Reading a nanobody interface on PNPL.19

The nanobody covers a helical surface of PNPL.19, a protein from Nocardiopsis, where leucine, isoleucine and alanine side chains lie among charged and polar ones. All structures and binding effects described here come from computation, and none has been measured.

Target sequence: MNSTVITSFGYRHPGGIPTNADLVVDLRHRLYNPPEDPKVRAAMVAATGLEEHVRAYVLATDGADEVISEILAAMDTLRAQKGRPLRVAIGCQGGRHRSVVIAAEVASATGATVVHRDVTLPVIR

Starting nanobody: EVQLVESGGGLVQTGDSLRLSCAASGSTSGIYIMAWFRQAPGKQRELVARVFSSGSTVYADFAKVRFTISRDTAKQTVYLQMSSLRPEDTAVYYCAVLARSRRYWGQGTQVTVSS

Co-folded model of the target and the binder:
């Protein structure tokens, strides 16, 4: 069992950056790709990154594979330096879409546990 | 190190189907994306489809309806099922994997679609 934990969160939520993180990934300015169609955009806002169509949309965004590759490389470096399981925090603005999808992919790739801190909380402006 | 071997290409007629295969060997434990690209004569190499370690898939617009990417994780093999082939699908098809920040390419397999 890999005891590394990856936490998704939203910067707008009052909890802030998860404490004791060995690595904090800031996606607020990465993978920003709102749907142009207002109906599609509204449906996306109502959904979360736990749903397949949101996952597919985020992963199709230009740069998604680079973001994941960068996180995996950073985790490899830190694990070698520390010699123990890591705590990784991955954040976007609301903690409901981008960070949820990317954290799940990184966890799948590494066998880590994923925790989605803010995915079920109300949307914060 | 990862080695990639493509197979399944060939000469077919418009409307036919083909299934491409790509087997990965070597240090495969770090592979998180397997993908197909293609390159037509005189054109740049372009993405056809990706499959992530989670099973999630991404397709280029031209491929969304007619092509299906799938992965056999136990065999570390990626497939591309191509249907309703058109002459504009004629290209060398390349398997690619992304492992630990490194991208590896196969030698390619030729697909030729006659009118």
């Amino acid at each position: 069992m890999n005891s590394t934990v990856i936490t998704s969160f939203g910067y707008r939520h009052p909890g802030g950056i998860p404490t004791n993180a060995d690595l904090v990934v800031d996606l607020r300015h990465r993978l920003y790709n709102p749907p142009e169609d207002p109906k599609v955009r509204a449906a996306m806002v109502a959904a979360t990154g736990l749903e397949e169509h949101v996952r597919a949309y985020v992963l199709a965004t230009d740069g998604a594979d680079e973001v994941i590759s960068e996180i995996l490389a950073a985790m490899d470096t830190l694990r070698a330096q520390k010699g123990r399981p890591l705590r990784v925090a991955i954040g976007c603005q609301g903690g409901r879409h981008r960070s949820v999808v990317i954290a799940a992919e990184v966890a799948s790739a590494t066998g880590a546990t994923v925790v989605h801190r803010d995915v079920t909380l109300p949307v914060i402006r | 190190e990862v080695q990639l071997v493509e197979s399944g290409g060939g000469l077919v007629q418009t409307g036919d189907s083909l299934r491409l295969s790509c087997a990965a060997s070597g240090s495969t434990s770090g592979i998180y994306i397997m993908a197909w690209f293609r390159q037509a004569p005189g054109k740049q190499r372009e993405l056809v489809a990706r499959v992530f370690s989670s099973g999630s898939t991404v397709y280029a617009d031209f491929a969304k309806v007619r092509f299906t990417i799938s992965r056999d994780t136990a065999k570390q093999t990626v497939y591309l099922q191509m249907s309703s082939l058109r002459p504009e699908d004629t290209a060398v098809y390349y398997c690619a994997v992304l492992a630990r920040s490194r991208r590896y390419w196969g030698q390619g397999t030729q697909v030729t679609v006659s009118s």

Residues are numbered sequentially along each chain, without an antibody numbering scheme. Every substitution is in the binder, and each mutant is built on and compared with the incumbent, the best design so far.

1. Binder I33, in CDR1, rests against the target's D65, so what does I33V do? The mutant is a better predicted binder and becomes the incumbent. Valine only grazes D65, while binder F52 now reaches that residue and binder R100 meets the target's L72 and A73. Removing one carbon may let the neighbors settle closer.

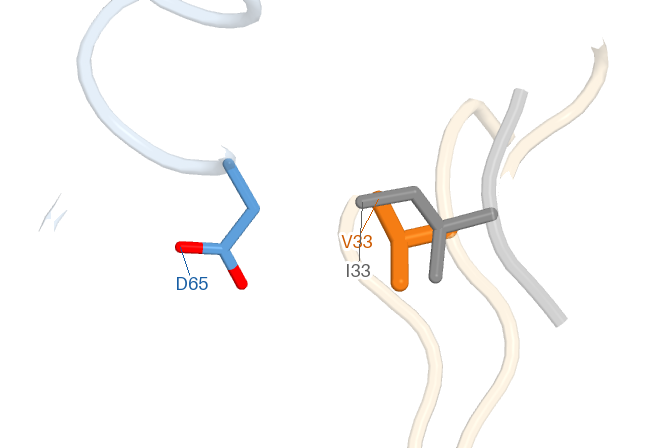
I33V beside target D65, with the old side chain gray, the new one orange and target residues blue. Each close-up shows one of several predicted models, with close polar atoms joined by dashes; the text follows the consensus of the predictions, so the two can differ.

2. How does Y32I fare, given that this CDR1 tyrosine lies on the target's I68, L72 and A109 and hydrogen-bonds to its E105? Computed binding goes down. Isoleucine keeps I68 and L72 and adds S69, but loses A109 and E105, and binder S56 loses its bond to target R55. A broad ring probably covers this patch better than a branched chain.

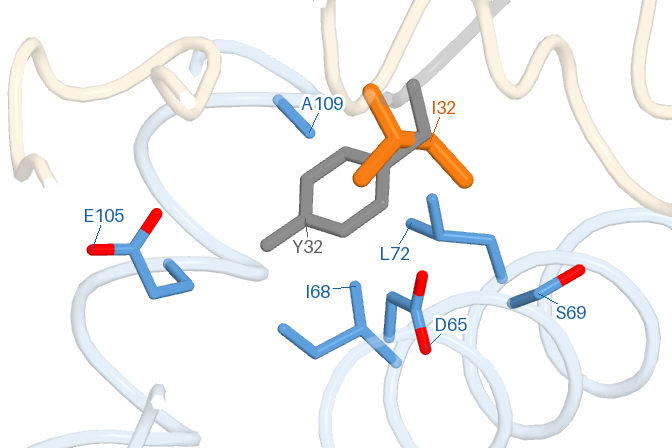
Y32I with target I68, S69, L72, E105 and A109.

3. In CDR2, S53 skims the target's A109; in CDR3, R100 contacts its L72 and A73 and forms a salt bridge with D76. What follows from S53L/R100K? Predicted binding is about the same, and the incumbent stays. Leucine settles on A109, while lysine gives up arginine's contacts and merely brushes target S69. A gain may offset a loss, though neither substitution is tested alone.

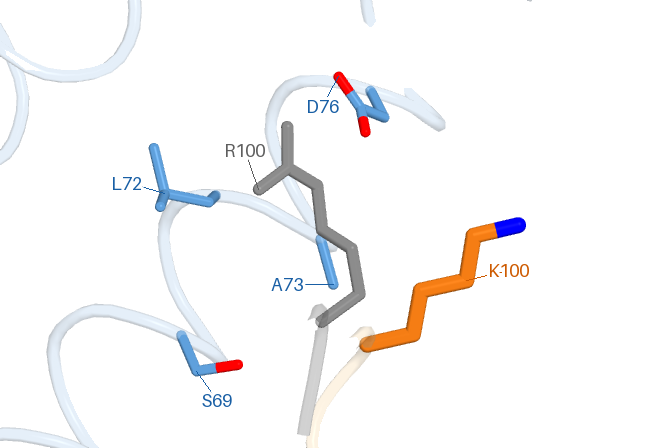
R100K with target S69, L72, A73 and D76.

4. Binder R50, in CDR2, forms a salt bridge with the target's D65. What happens with R50Q? The mutant is expected to be a much weaker binder, and it cannot be placed on the target with confidence. Glutamine is shorter and uncharged, so the likely cause is the loss of that charge pair.

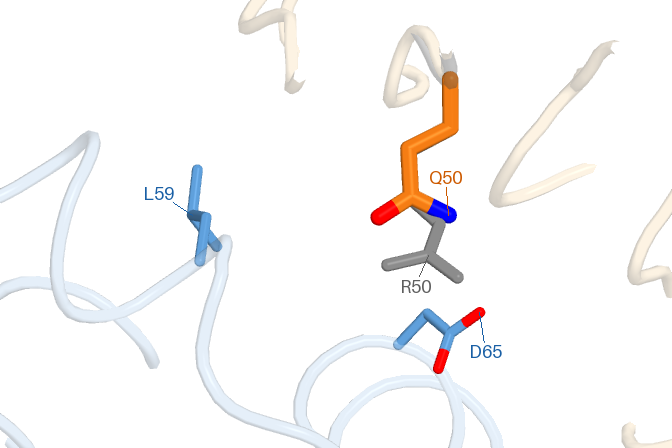
R50Q laid onto the earlier design's pose, with target L59 and D65.

5. What about Y32F/S53H, which alters both the tyrosine on the target's I68, L72, A109 and E105 and the serine skimming its A109? Computed binding goes up sharply, making this the incumbent. Phenylalanine lies across target D65, I68, S69 and L72. Histidine presses on S108 and A109 and hydrogen-bonds to both the side chain and backbone of S108. Binder R50 also gains a bond to the target's L59 backbone. Both rings plausibly suit their sites, but the credit belongs to the pair.

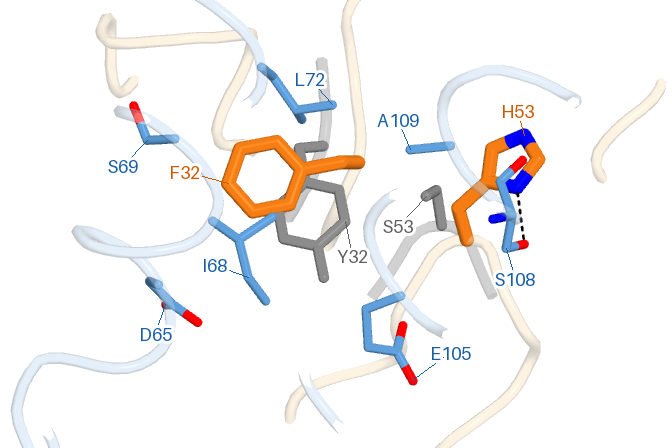
Y32F/S53H with target D65, I68, S69, L72, S108 and A109.

6. Binder R50 now holds the target's L59 backbone as well as D65. How does R50N compare? Predicted binding is far weaker, and no reliable pose emerges. Asparagine, like glutamine, can donate hydrogen bonds, so the site appears to need arginine's reach, its charge, or both.

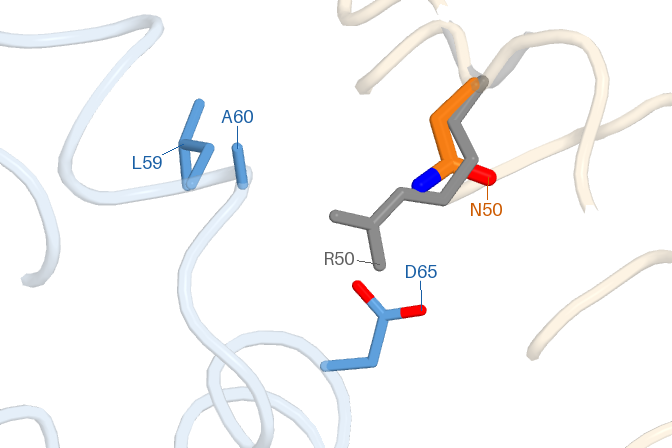
R50N laid onto the earlier design's pose, with target L59, A60 and D65.

7. In CDR2, S56 hydrogen-bonds to the target's R55 and E105. What is the effect of S56P? The mutant is a much poorer predicted binder. Proline leans on target R55 and L59 but has no hydroxyl to make either bond. Binder H53 also loses both bonds to target S108, suggesting that the rigid ring disturbs the loop.

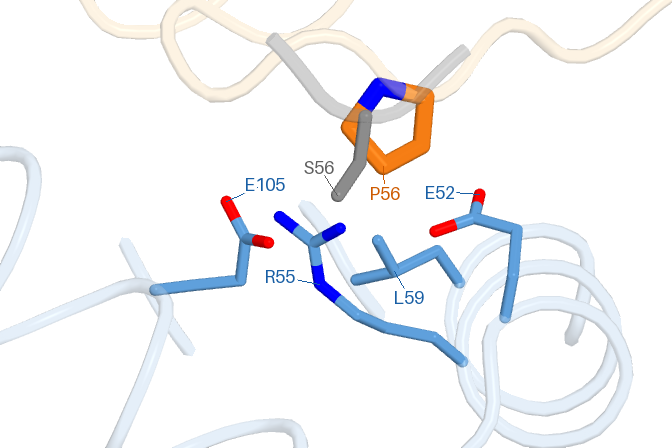
S56P with target R55, L59 and E105.

8. Binder T57, also in CDR2, makes only glancing contact with the target's A56. Does T57K change anything? Computed binding is essentially unchanged, and the substitution is not kept. Lysine is just as marginal a neighbor of A56, so its added length and charge probably face solvent.

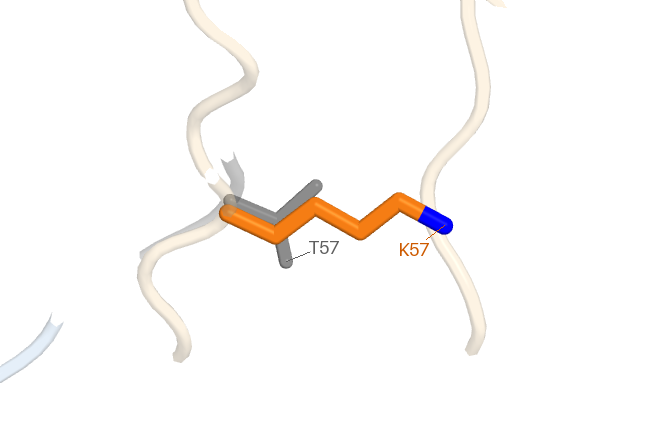
T57K, with no target residue close enough to be drawn.

9. Binder F32 spans the target's D65, I68, S69 and L72, while V33 grazes D65. Where does F32I/V33R lead? Predicted binding is much weaker. Isoleucine retains only I68 and L72. The new arginine forms a salt bridge with D65, but binder R50 loses its close packing there and its bond to the target's L59 backbone. Crowding and the missing ring may both contribute.

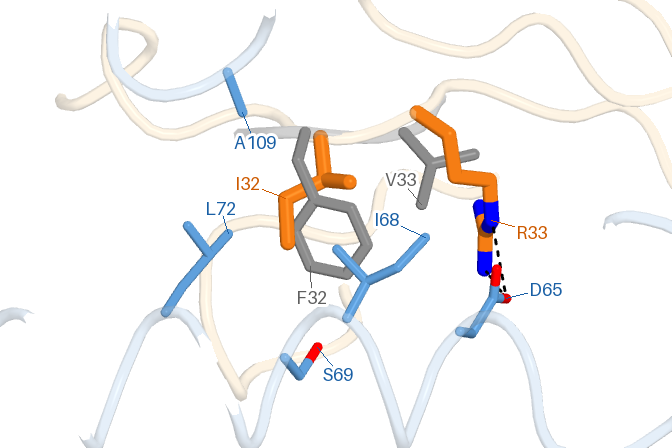
F32I/V33R with target D65, I68, S69 and L72.

10. In CDR2, S54 hydrogen-bonds to the target's R55 and E105 and, through its backbone, to S108. What comes of S54G? Computed binding goes down. Glycine makes just a backbone bond to E105, and binder S56 trades target E105 for E52. The serine hydroxyl seems to organize this polar cluster, and glycine may also loosen the loop.

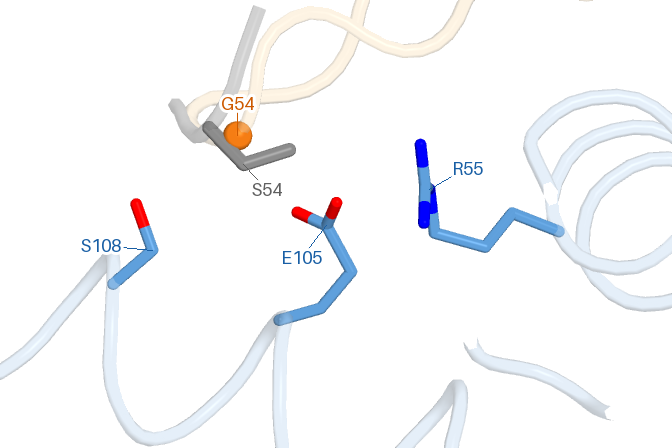
S54G with target R55, E105 and S108.

11. How does F32Y/S101D perform, changing the ring on the target's D65, I68, S69 and L72 along with a CDR3 serine that brushes S69? It is expected to be a far weaker binder. Tyrosine contacts only I68 and L72, and aspartate bonds to S69 through its backbone. The restored hydroxyl may shift the ring, and the negative charge may be unwelcome on a helix bearing D65 and D76; the two effects cannot be separated.

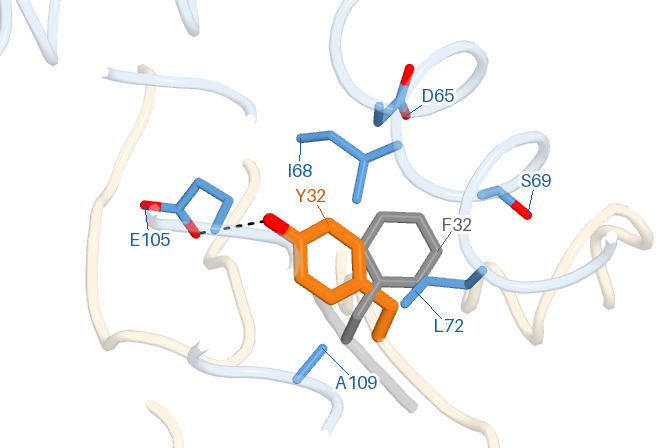
F32Y with target D65, I68, S69 and L72.

12. Binder S101 has only that light contact with the target's S69. What does S101T bring? Predicted binding is stronger, and this mutant takes over as incumbent. Threonine lightly touches target S69 and A73. Its extra methyl might fill a small gap or steady CDR3, but such faint contacts do little to explain the result.

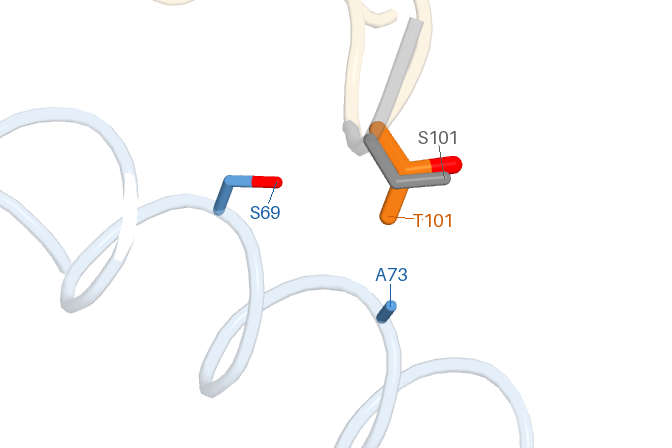
S101T with target S69 and A73.

13. In CDR2, F52 sits against the target's L59, I68 and E105. How does F52N turn out? The mutant is a poorer predicted binder. Asparagine hydrogen-bonds to E105 but leaves L59 and I68, and binder H53 loses its bonds to target S108. One polar contact apparently cannot replace a ring covering nonpolar side chains.

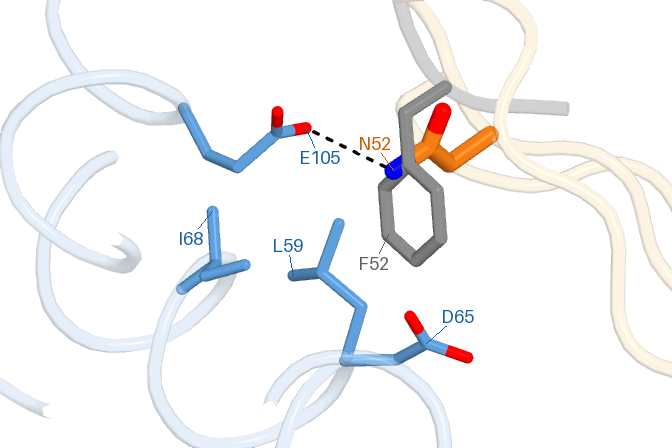
F52N with target L59, I68 and E105.

14. Binder V33 grazes the target's D65, and L98 in CDR3 rests on it. What results from V33Y/L98Q? Computed binding drops steeply. Tyrosine presses on D65 and hydrogen-bonds to it, while glutamine leaves D65 and only skims target S69. As in mutant 9, a large residue at binder position 33 accompanies the loss of R50's bond to the target's L59 backbone. That hints at crowding, although losing leucine may matter too.

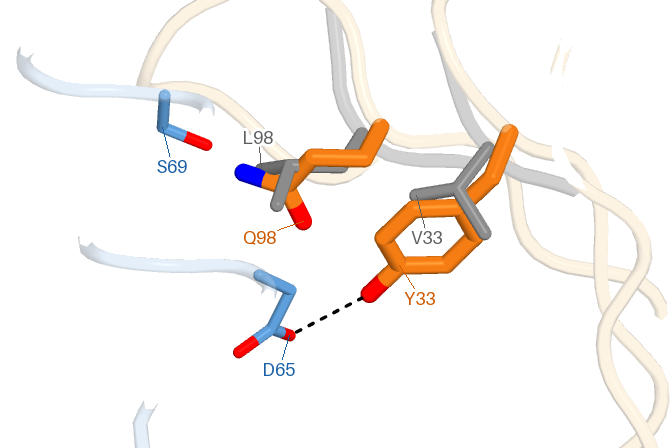
V33Y/L98Q with target D65 and S69.

15. Binder V58, in CDR2, lies on the target's L59 and A60. Does V58T make a difference? Predicted binding holds about level, so the incumbent remains. Threonine has nearly valine's shape and keeps both contacts, suggesting that this spot tolerates a hydroxyl in place of a methyl.

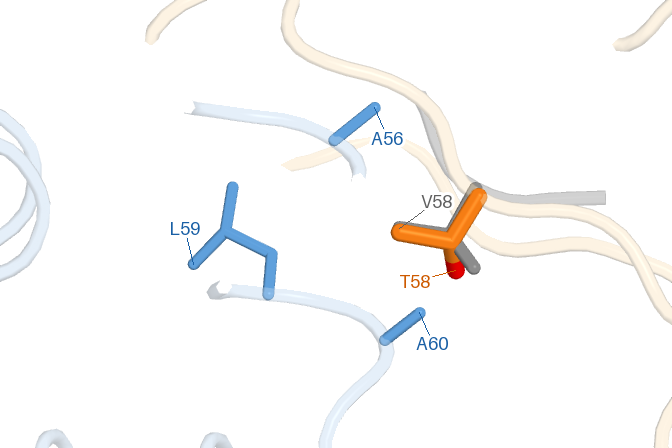
V58T with target A56, L59 and A60.

16. What does F32V do, replacing the ring that spans the target's D65, I68, S69 and L72? The mutant is expected to be a weaker binder. Valine reaches only I68 and L72, and binder S54 loses its backbone bond to target S108. Together with mutant 2, this suggests that the site calls for an aromatic ring's breadth as well as hydrophobicity.

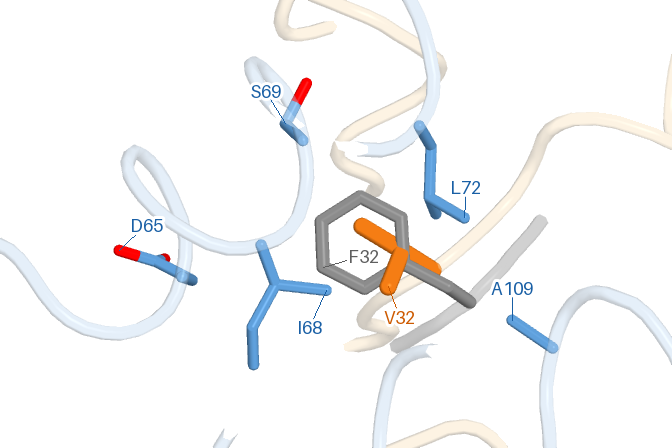
F32V with target D65, I68, S69 and L72.

17. Binder S54 bonds to the target's R55, E105 and S108, while R100 contacts its S69 and L72 and pairs with D76. How does S54W/R100Y fare? Computed binding goes down. Tryptophan covers target I68, L72, E105 and A109 and bonds to E105, but the R55 and S108 bonds vanish, and binder F52 leaves L59 and E105. Tyrosine scarcely reaches S69. The added surface probably fails to repay the displaced packing and lost polar contacts, with neither substitution clearly responsible.

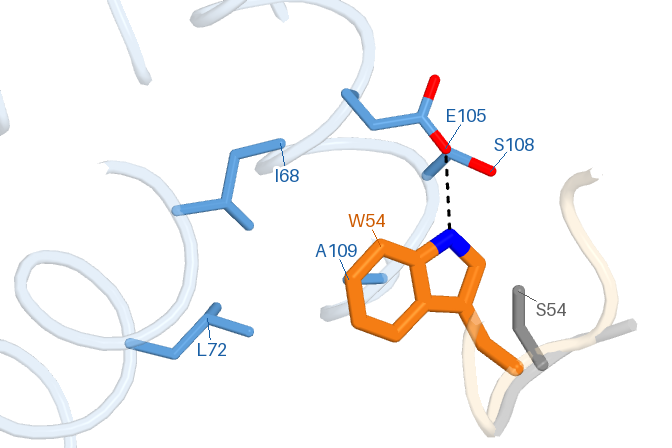
S54W with target I68, L72, E105, S108 and A109, the old binder laid onto the new pose.

The best design overall is mutant 12, which carries Y32F/I33V/S53H/S101T. It is a far better predicted binder than the starting nanobody, and its interface is modelled with confidence.

Final nanobody: EVQLVESGGGLVQTGDSLRLSCAASGSTSGIFVMAWFRQAPGKQRELVARVFHSGSTVYADFAKVRFTISRDTAKQTVYLQMSSLRPEDTAVYYCAVLARTRRYWGQGTQVTVSS

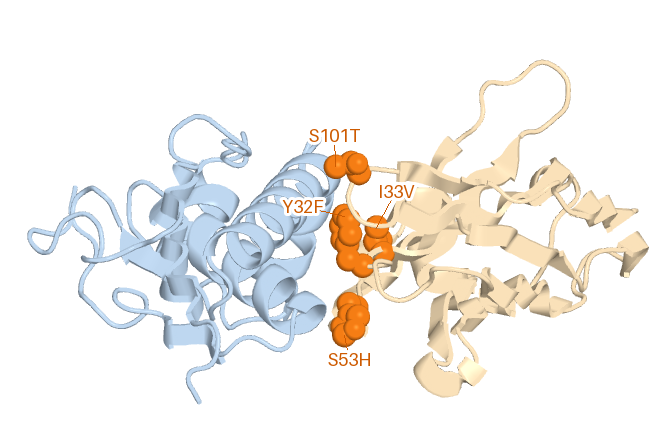
The whole final complex, with the target pale blue, the binder pale orange and side chains that differ from the start as orange spheres.

What does this target want from a binder? Above all, the predictions favor arginine at binder position 50, reaching the target's D65 and L59 backbone. Binder L98 and R103 also meet D65, and R100 pairs with target D76, though none of these is tested alone. Aromatic rings are favored at binder positions 32 and 52, over the target's L59, I68 and L72. The best combination tried joins F32 with H53, which bonds to target S108. Serines at 54 and 56 serve the target's R55 and E105, while valine suits 33 and threonine suits 101. Position 57 tolerates lysine, and 58 tolerates threonine.

The predictions disfavor neutral amides at binder positions 50 and 52, branched aliphatic chains at 32, glycine at 54 and proline at 56. Bulky residues at 33 or 54 and aspartate at 101 also look best avoided, although that evidence comes only from double mutants.